The target is the nucleotidyltransferase AbiEii toxin of a type IV toxin-antitoxin system from Flavobacteriales: MLSKSIEQLENDYWKDEIEFPSNLVINCHKYRKIPIKDLTIEQLRLLISQKIGIEYLTELAIKKLELNILAEGDLYEGDLLQAVLSLPTEFWNEKQTEFLTLQNLVEKNSELIKTELGEKKFDRINEKIKASAQQSTVVKNK

The starting design is a 71-residue minibinder: SSGFIAFYLVKTLHETVEKEGKAAGLSEAERLEIIIEGLEMFIEEEEDEINRHELKKVLKEIQELLEKVLQ

Predicted complex (target, then binder):
């Protein structure tokens, strides 16, 4: 499974782009062909931010965040975390174990995140986690 | 769902302008100008910080290409 690319896992092979593609489009096509075990931080960041292959990539990204919550692709420090947090509530409802892991990682690293990214960004990160958690915390009591 | 992800917006804009612009007899420069206007509109409406960064990078690339075409 880890030796397969996203296009192999999805069984969905995109046609090559025409001469006038942007780097955004070129890289999304290219990175879908890389075995998921071999994706870099930036490649994970891009694909996840564009909602490509997220069923297969989210656990891998969380493992990278376990090693460094502030893992940085090409945009800015912590851009992988922001890409993962951008995933919709509906996705997290189907991935509750991964969401709880992510939530715990942010809490555990709160002081590091505040220090390196600042309180304003830390507050926004917590707001995103709280918003996504609302659906997963629906009480089942009757 | 196809929300407001930058990849989809850019790919669709490019494909649409190329297909319709060529059919209308527009020059490469005219098609690039239309793409630039579309990207600027997407950037103004984009709420996601990462997608906005991606769209701005694309805009810069297309502006540079237009400059080359106009030389």
């Amino acid at each position: 499974m880890l030796s397969k690319s996203i296009e192999q896992l999805e069984n969905d092979y995109w046609k090559d782009e025409i001469e006038f593609p942007s780097n955004l489009v070129i890289n999304c096509h290219k990175y879908r062909k890389i075995p998921i075990k071999d994706l870099t931080i930036e490649q994970l960041r891009l694909l996840i931010s564009q909602k490509i292959g997220i069923e297969y990539l989210t656990e891998l990204a969380i493992k990278k965040l376990e090693l460094n919550i502030l893992a940085e692709g090409d945009l800015y420090e912590g851009d992988l975390l922001q890409a993962v947090l951008s995933l919709p509530t509906e996705f997290w409802n189907e991935k509750q174990t991964e969401f709880l892991t992510l939530q715990n990682l942010v809490e555990k690293n709160s002081e590091l995140i505040k220090t390196e990214l600042g309180e304003k960004k830390f507050d926004r990160i917590n707001e995103k986690i709280k918003a996504s958690a609302q659906q997963s915390t629906v009480v089942k009591n009757k | 769902s196809s929300g407001f992800i930058a990849f989809y917006l850019v790919k669709t804009l490019h494909e649409t302008v190329e297909k319709e612009g060529k059919a209308a007899g527009l020059s490469e420069a005219e098609r690039l100008e239309i793409i630039i206007e579309g990207l600027e509109m997407f950037i103004e409406e984009e709420e996601d910080e990462i997608n906005r960064h991606e769209l701005k990078k694309v805009l810069k690339e297309i502006q540079e290409l237009l400059e080359k075409v106009l030389q």

The binder's first helix lies against target residues including F20, V25, H29 and Q50, while its third helix reaches from target S22 and L24 past R45 to L75, Y76 and Q82. All structures and outcomes here are computed predictions, not laboratory measurements. Each variant mutates the working design, the best binder so far, and is compared with it.

What happens with H14Y, where the histidine rests against target F20? Predicted affinity is essentially unchanged, and H14 stays. The tyrosine also reaches target P21, to no evident benefit.

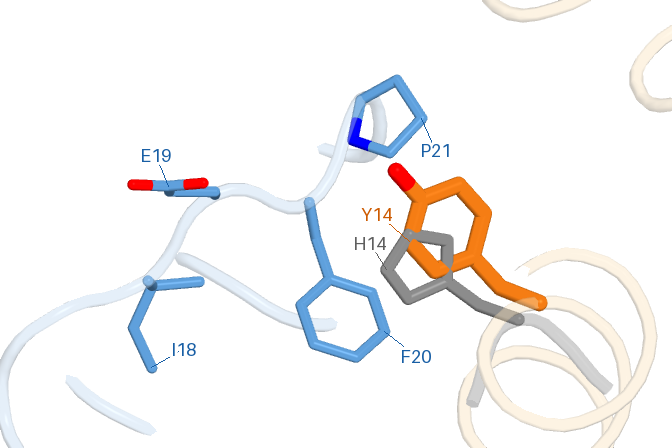
H14Y near target F20 and P21, with the old side chain gray, the new one orange and target residues blue. Throughout, dashed lines are the polar contacts of just the one model drawn; some don't hold up in repeat predictions, and the text doesn't count them.

Binder F7 sits among target W14, V25, C28, H29 and Q50, so what does adding a hydroxyl through F7Y do? The variant ranks higher and becomes the working design. Y7 keeps those neighbors and a backbone hydrogen bond to target Q50, and adds a hydrogen bond to target H29. The gain probably comes from finding a polar partner without sacrificing ring packing.

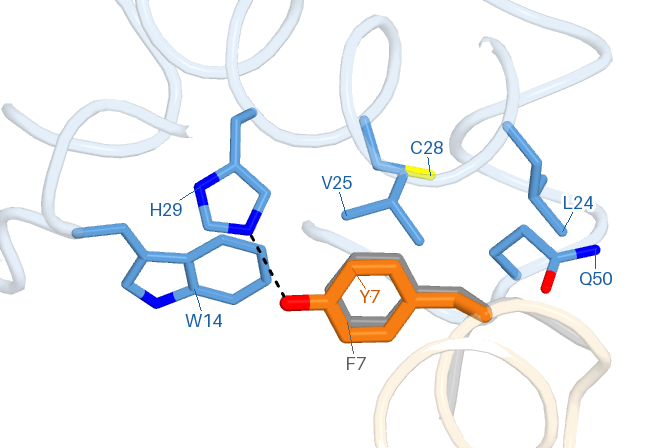
F7Y among target W14, V25, H29 and Q50.

How about K57L, at a lysine that only grazes target L75? The ranking holds level, so K57 remains. Leucine makes equally little contact, which may be why its hydrophobicity goes unrewarded.

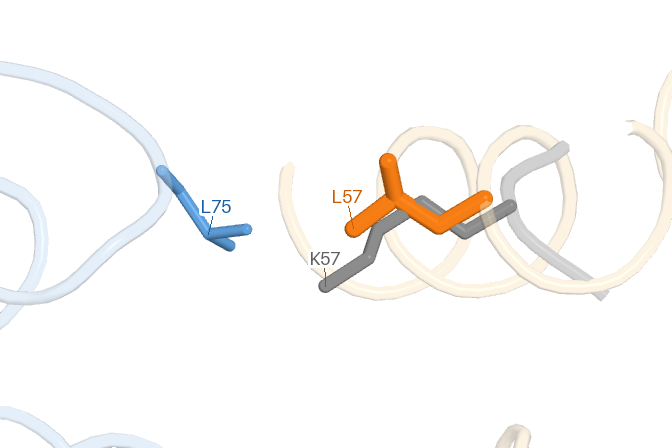
K57L beside target L75.

What follows from H53I, where the histidine leans on target L75? Predicted affinity increases, and the mutation is kept. I53 lies against both L75 and Y76 of the target, and binder E49 gains a hydrogen bond to that tyrosine. A branched, nonpolar side chain seems to suit this patch better than a polar ring.

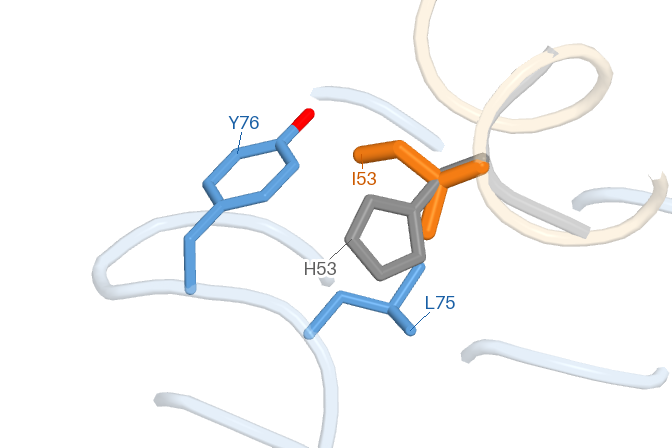
H53I beside target L75 and Y76.

Binder E54 touches target L24 and forms a salt bridge with target R45, while binder V58 meets target S22 and L24. What if E54F and V58Y come together? The calculation strongly disfavors the pair, and it is dropped. Neither ring can be placed reliably, so crowding is only a guess, and neither mutation can be singled out.

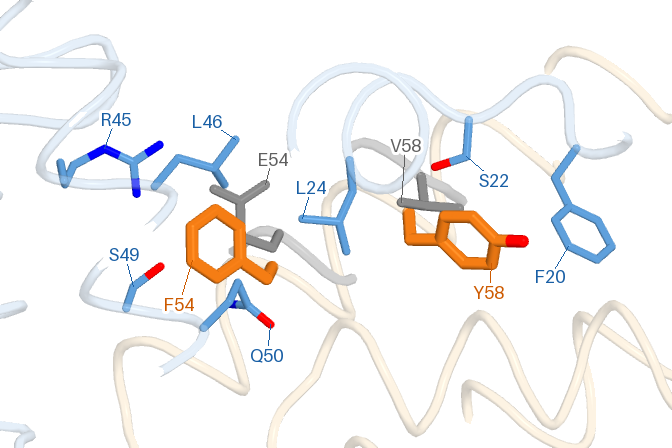
E54F and V58Y near target S22, L24 and R45.

What does I50R do to a position nestled against target L75, Q82 and A83? Predicted affinity decreases sharply, and I50 stays. Arginine retains only target Q82, and the hydrogen bonds from binder E49 and N51 to target Y76 and Q50 disappear. A long, charged chain apparently fits this spot poorly and unsettles its neighbors.

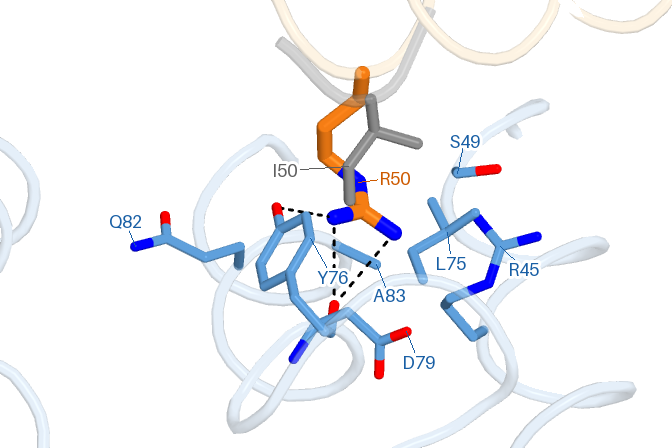
I50R near target L75, Q82 and A83.

How does the binder respond to I5P, in a loop touching target Q50 and K51, together with I62F, next to target P21? It is expected to be a stronger binder, and both mutations enter the working design. P5 keeps the same partners, while F62 adds target F20. Elsewhere, binder K11 gains a salt bridge to target E17, binder V10 shifts from target V25 to F20, and binder E61 trades packing against target N23 for a hydrogen bond to target S22. Loop stiffening or aromatic packing could be responsible, but their contributions are not separated.

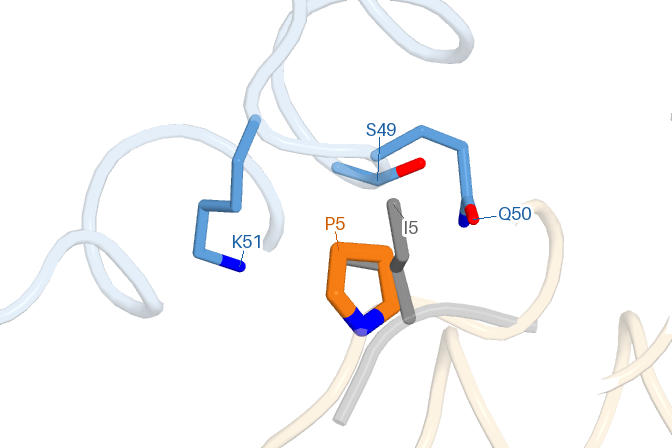
I5P beside target Q50 and K51.

Binder K11 now pairs with target E17 and touches target F20 and V25, so what comes of K11Y? The calculation has no clear preference, and lysine is retained. Tyrosine keeps the packing without the salt bridge, and binder Y7 loses target H29 and V25 while gaining L24 and I52. New packing may offset the lost polar bonds.

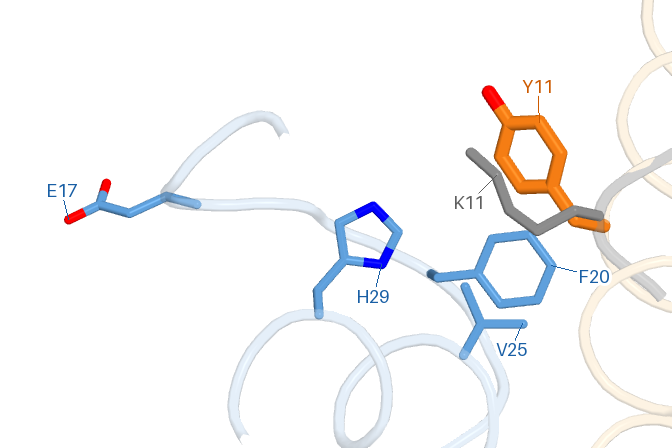
K11Y near target E17, F20 and V25.

And E49I, which replaces the glutamate hydrogen-bonded to target Y76? This variant ranks about the same and is set aside. Isoleucine touches target Q82 instead, suggesting that the hydrogen bond is replaceable.

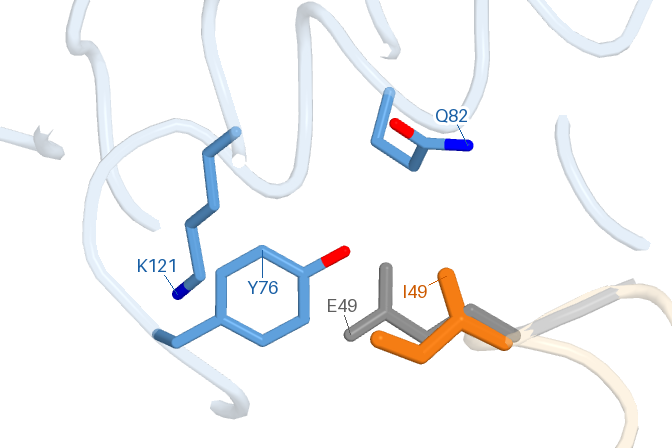
E49I near target Y76 and Q82.

What if H14Y, beside target F20, is combined with E64Q, at a position without a stable target contact? Predicted affinity holds steady, and neither is adopted. Y14 again adds target P21, and Q64 finds no lasting partner. Binder E15 also comes near the like-charged target E17, without an evident net cost.

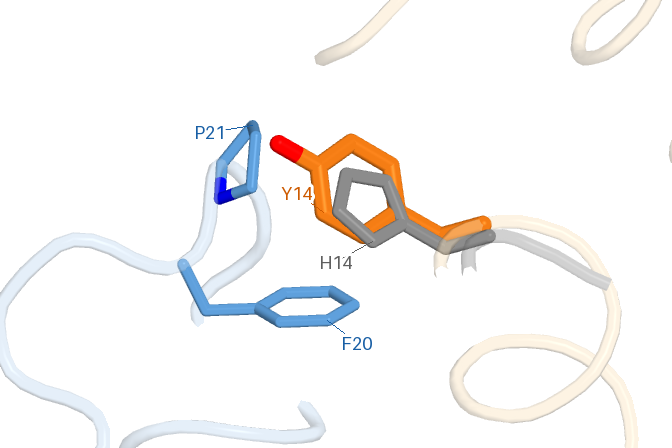
H14Y beside target F20 and P21.

How does E54V fare, given that the glutamate touches target L24 and pairs with target R45? It ranks alongside the working design, which keeps E54. Valine loses the salt bridge but preserves the leucine contact, so the charge appears dispensable when a compact nonpolar group takes its place.

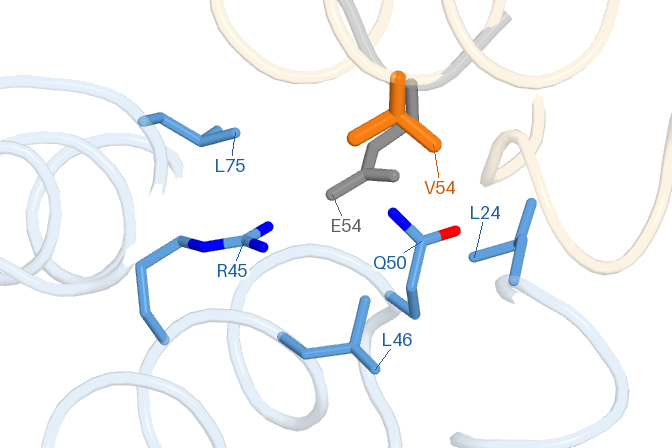
E54V near target L24 and R45.

What about E54N at that same position, along with Y7W, which replaces the ring hydrogen-bonded to target H29? The variant ranks far lower and is discarded. N54 touches target L24 without the salt bridge. W7 exchanges target V25 and H29 for L24 and I52, and adds a hydrogen bond to the backbone of target Q50. Since valine is tolerated at 54, the missing salt bridge alone is an unlikely explanation; tryptophan's bulk, asparagine's polarity or both may matter.

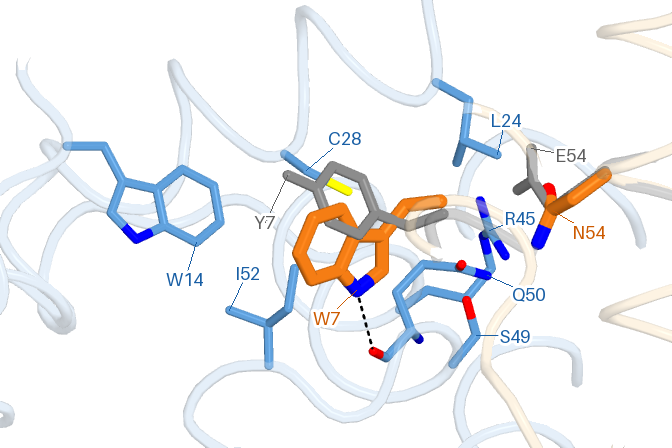
Y7W and E54N among target W14, L24, R45 and Q50.

Binder N51 hydrogen-bonds to target Q50, so what does lengthening it through N51Q do? Predicted affinity hardly moves, and N51 stays. Glutamine keeps that bond and adds another to the backbone of target S49, perhaps offset by the cost of ordering a longer chain.

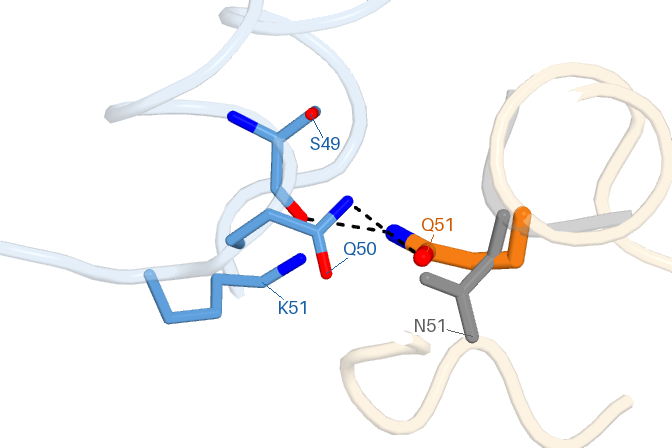
N51Q beside target S49 and Q50.

Where does I50Y land, with the isoleucine now surrounded by target L75, Y76, D79, Q82 and A83? The variant is expected to be a weaker binder and is not kept. Tyrosine contacts only target Y76 and Q82, and binder E49 and N51 again lose their hydrogen bonds. As with arginine, a larger side chain seems unable to reproduce isoleucine's fit.

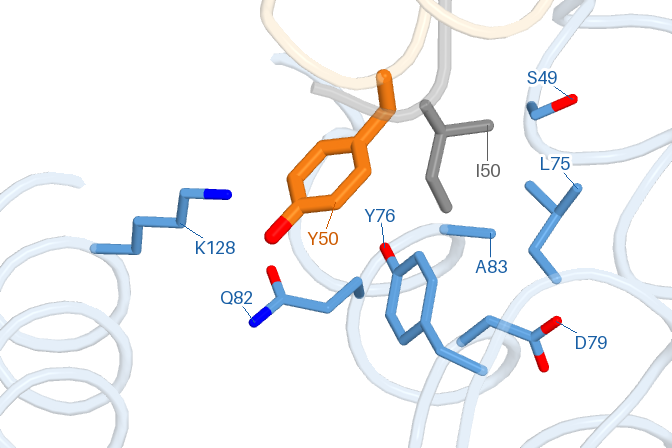
I50Y among target L75, Y76, D79, Q82 and A83.

What is the effect of A6Y, where alanine uses its backbone to hydrogen-bond to target Q50? Predicted affinity decreases greatly, so A6 remains. The backbone bond survives, but neighboring Y7 leaves target V25 and H29 for L24 and I52. A similar shift is tolerated with K11Y, so these contacts do not fully explain the drop; there may be too little room for a ring at position 6.

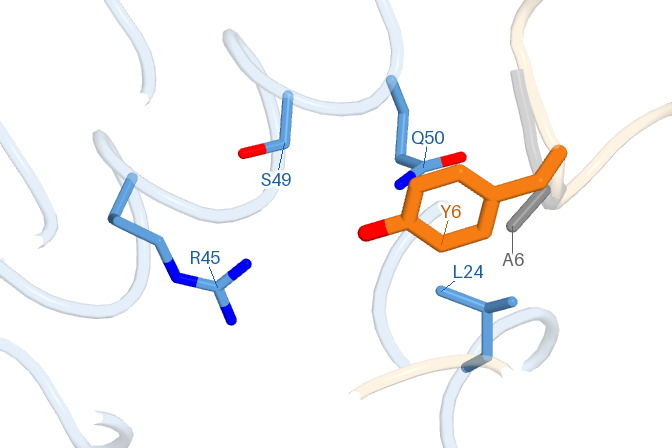
A6Y near target L24, R45, S49 and Q50.

Binder D48 just brushes target S86, and binder E54 still meets target L24 and R45. What do D48Q and E54R do together? They are heavily disfavored by the calculation and left behind. Q48 has no stable partner, while R54 loses the leucine contact and brings positive charge near target R45. Binder E49 also loses target Y76, and binder I50 loses target L75. Repulsion is a plausible cause, though E54R is not tested alone.

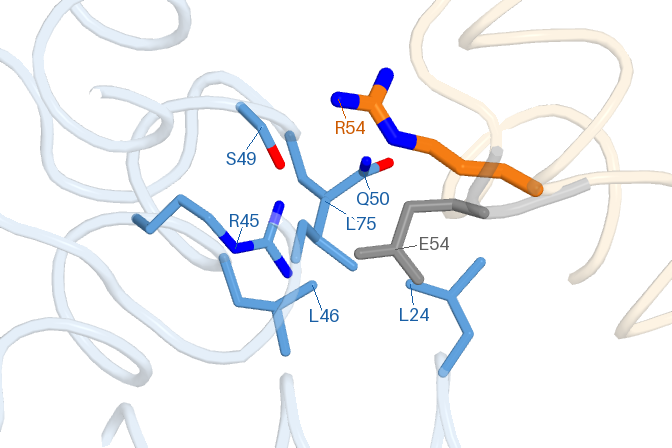
E54R near target L24 and R45.

What happens when E49I, at the contact with target Y76, accompanies F62Y, whose original ring touches target F20 and P21? The ranking is much the same, and the working design stands. I49 again meets target Q82, while Y62 keeps only target P21. Binder V10 loses target F20 and binder H14 gains target P21, so the rearrangements may roughly balance.

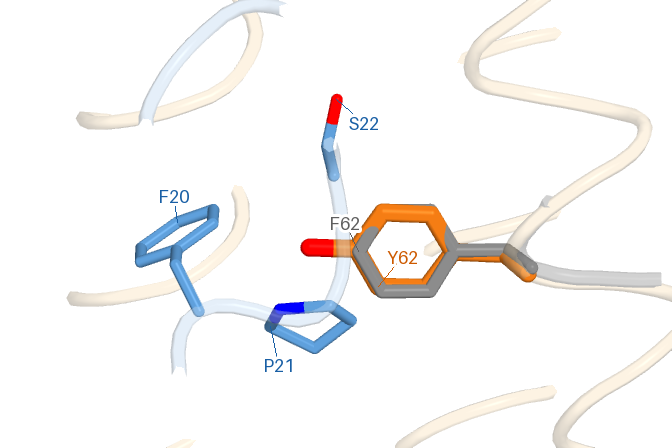
F62Y near target F20, P21 and S22.

The best design overall carries I5P, F7Y, H53I and I62F, ranks far higher than the start, and has a confidently predicted interface: SSGFPAYYLVKTLHETVEKEGKAAGLSEAERLEIIIEGLEMFIEEEEDEINRIELKKVLKEFQELLEKVLQ

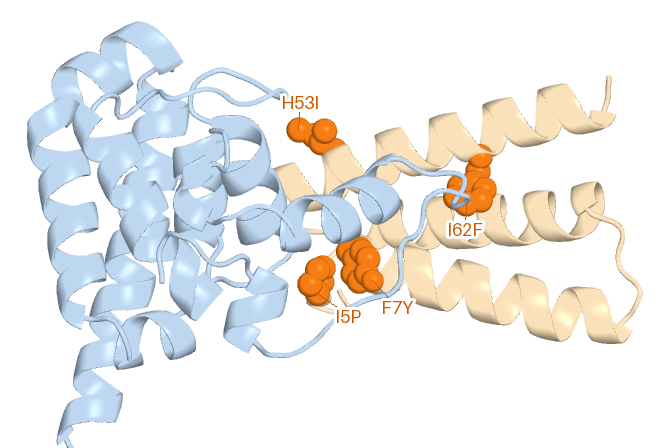
The whole final complex, with the target pale blue, the binder pale orange and side chains that differ from the start as orange spheres.

What, then, does this target want? On the binder's first helix, the predictions favor a small residue at 6 and tyrosine at 7, with both backbones bonded to target Q50 and the hydroxyl reaching target H29. On the third helix, they favor branched, nonpolar isoleucines at 50 and 53, against the target's L75 and Y76 patch. Proline at 5 and phenylalanine at 62 are favored as a pair, the ring lying against target F20 and P21. Position 54 accepts glutamate or valine beside target L24, and the substitutions tried at 11, 14, 49, 51, 57 and 64 make little difference.

The predictions disfavor tyrosine at 6 and arginine or tyrosine at 50. With less certainty, because these come from paired mutations, they also argue against tryptophan at 7 with asparagine at 54, aromatic rings at both 54 and 58, and a positive charge facing target R45.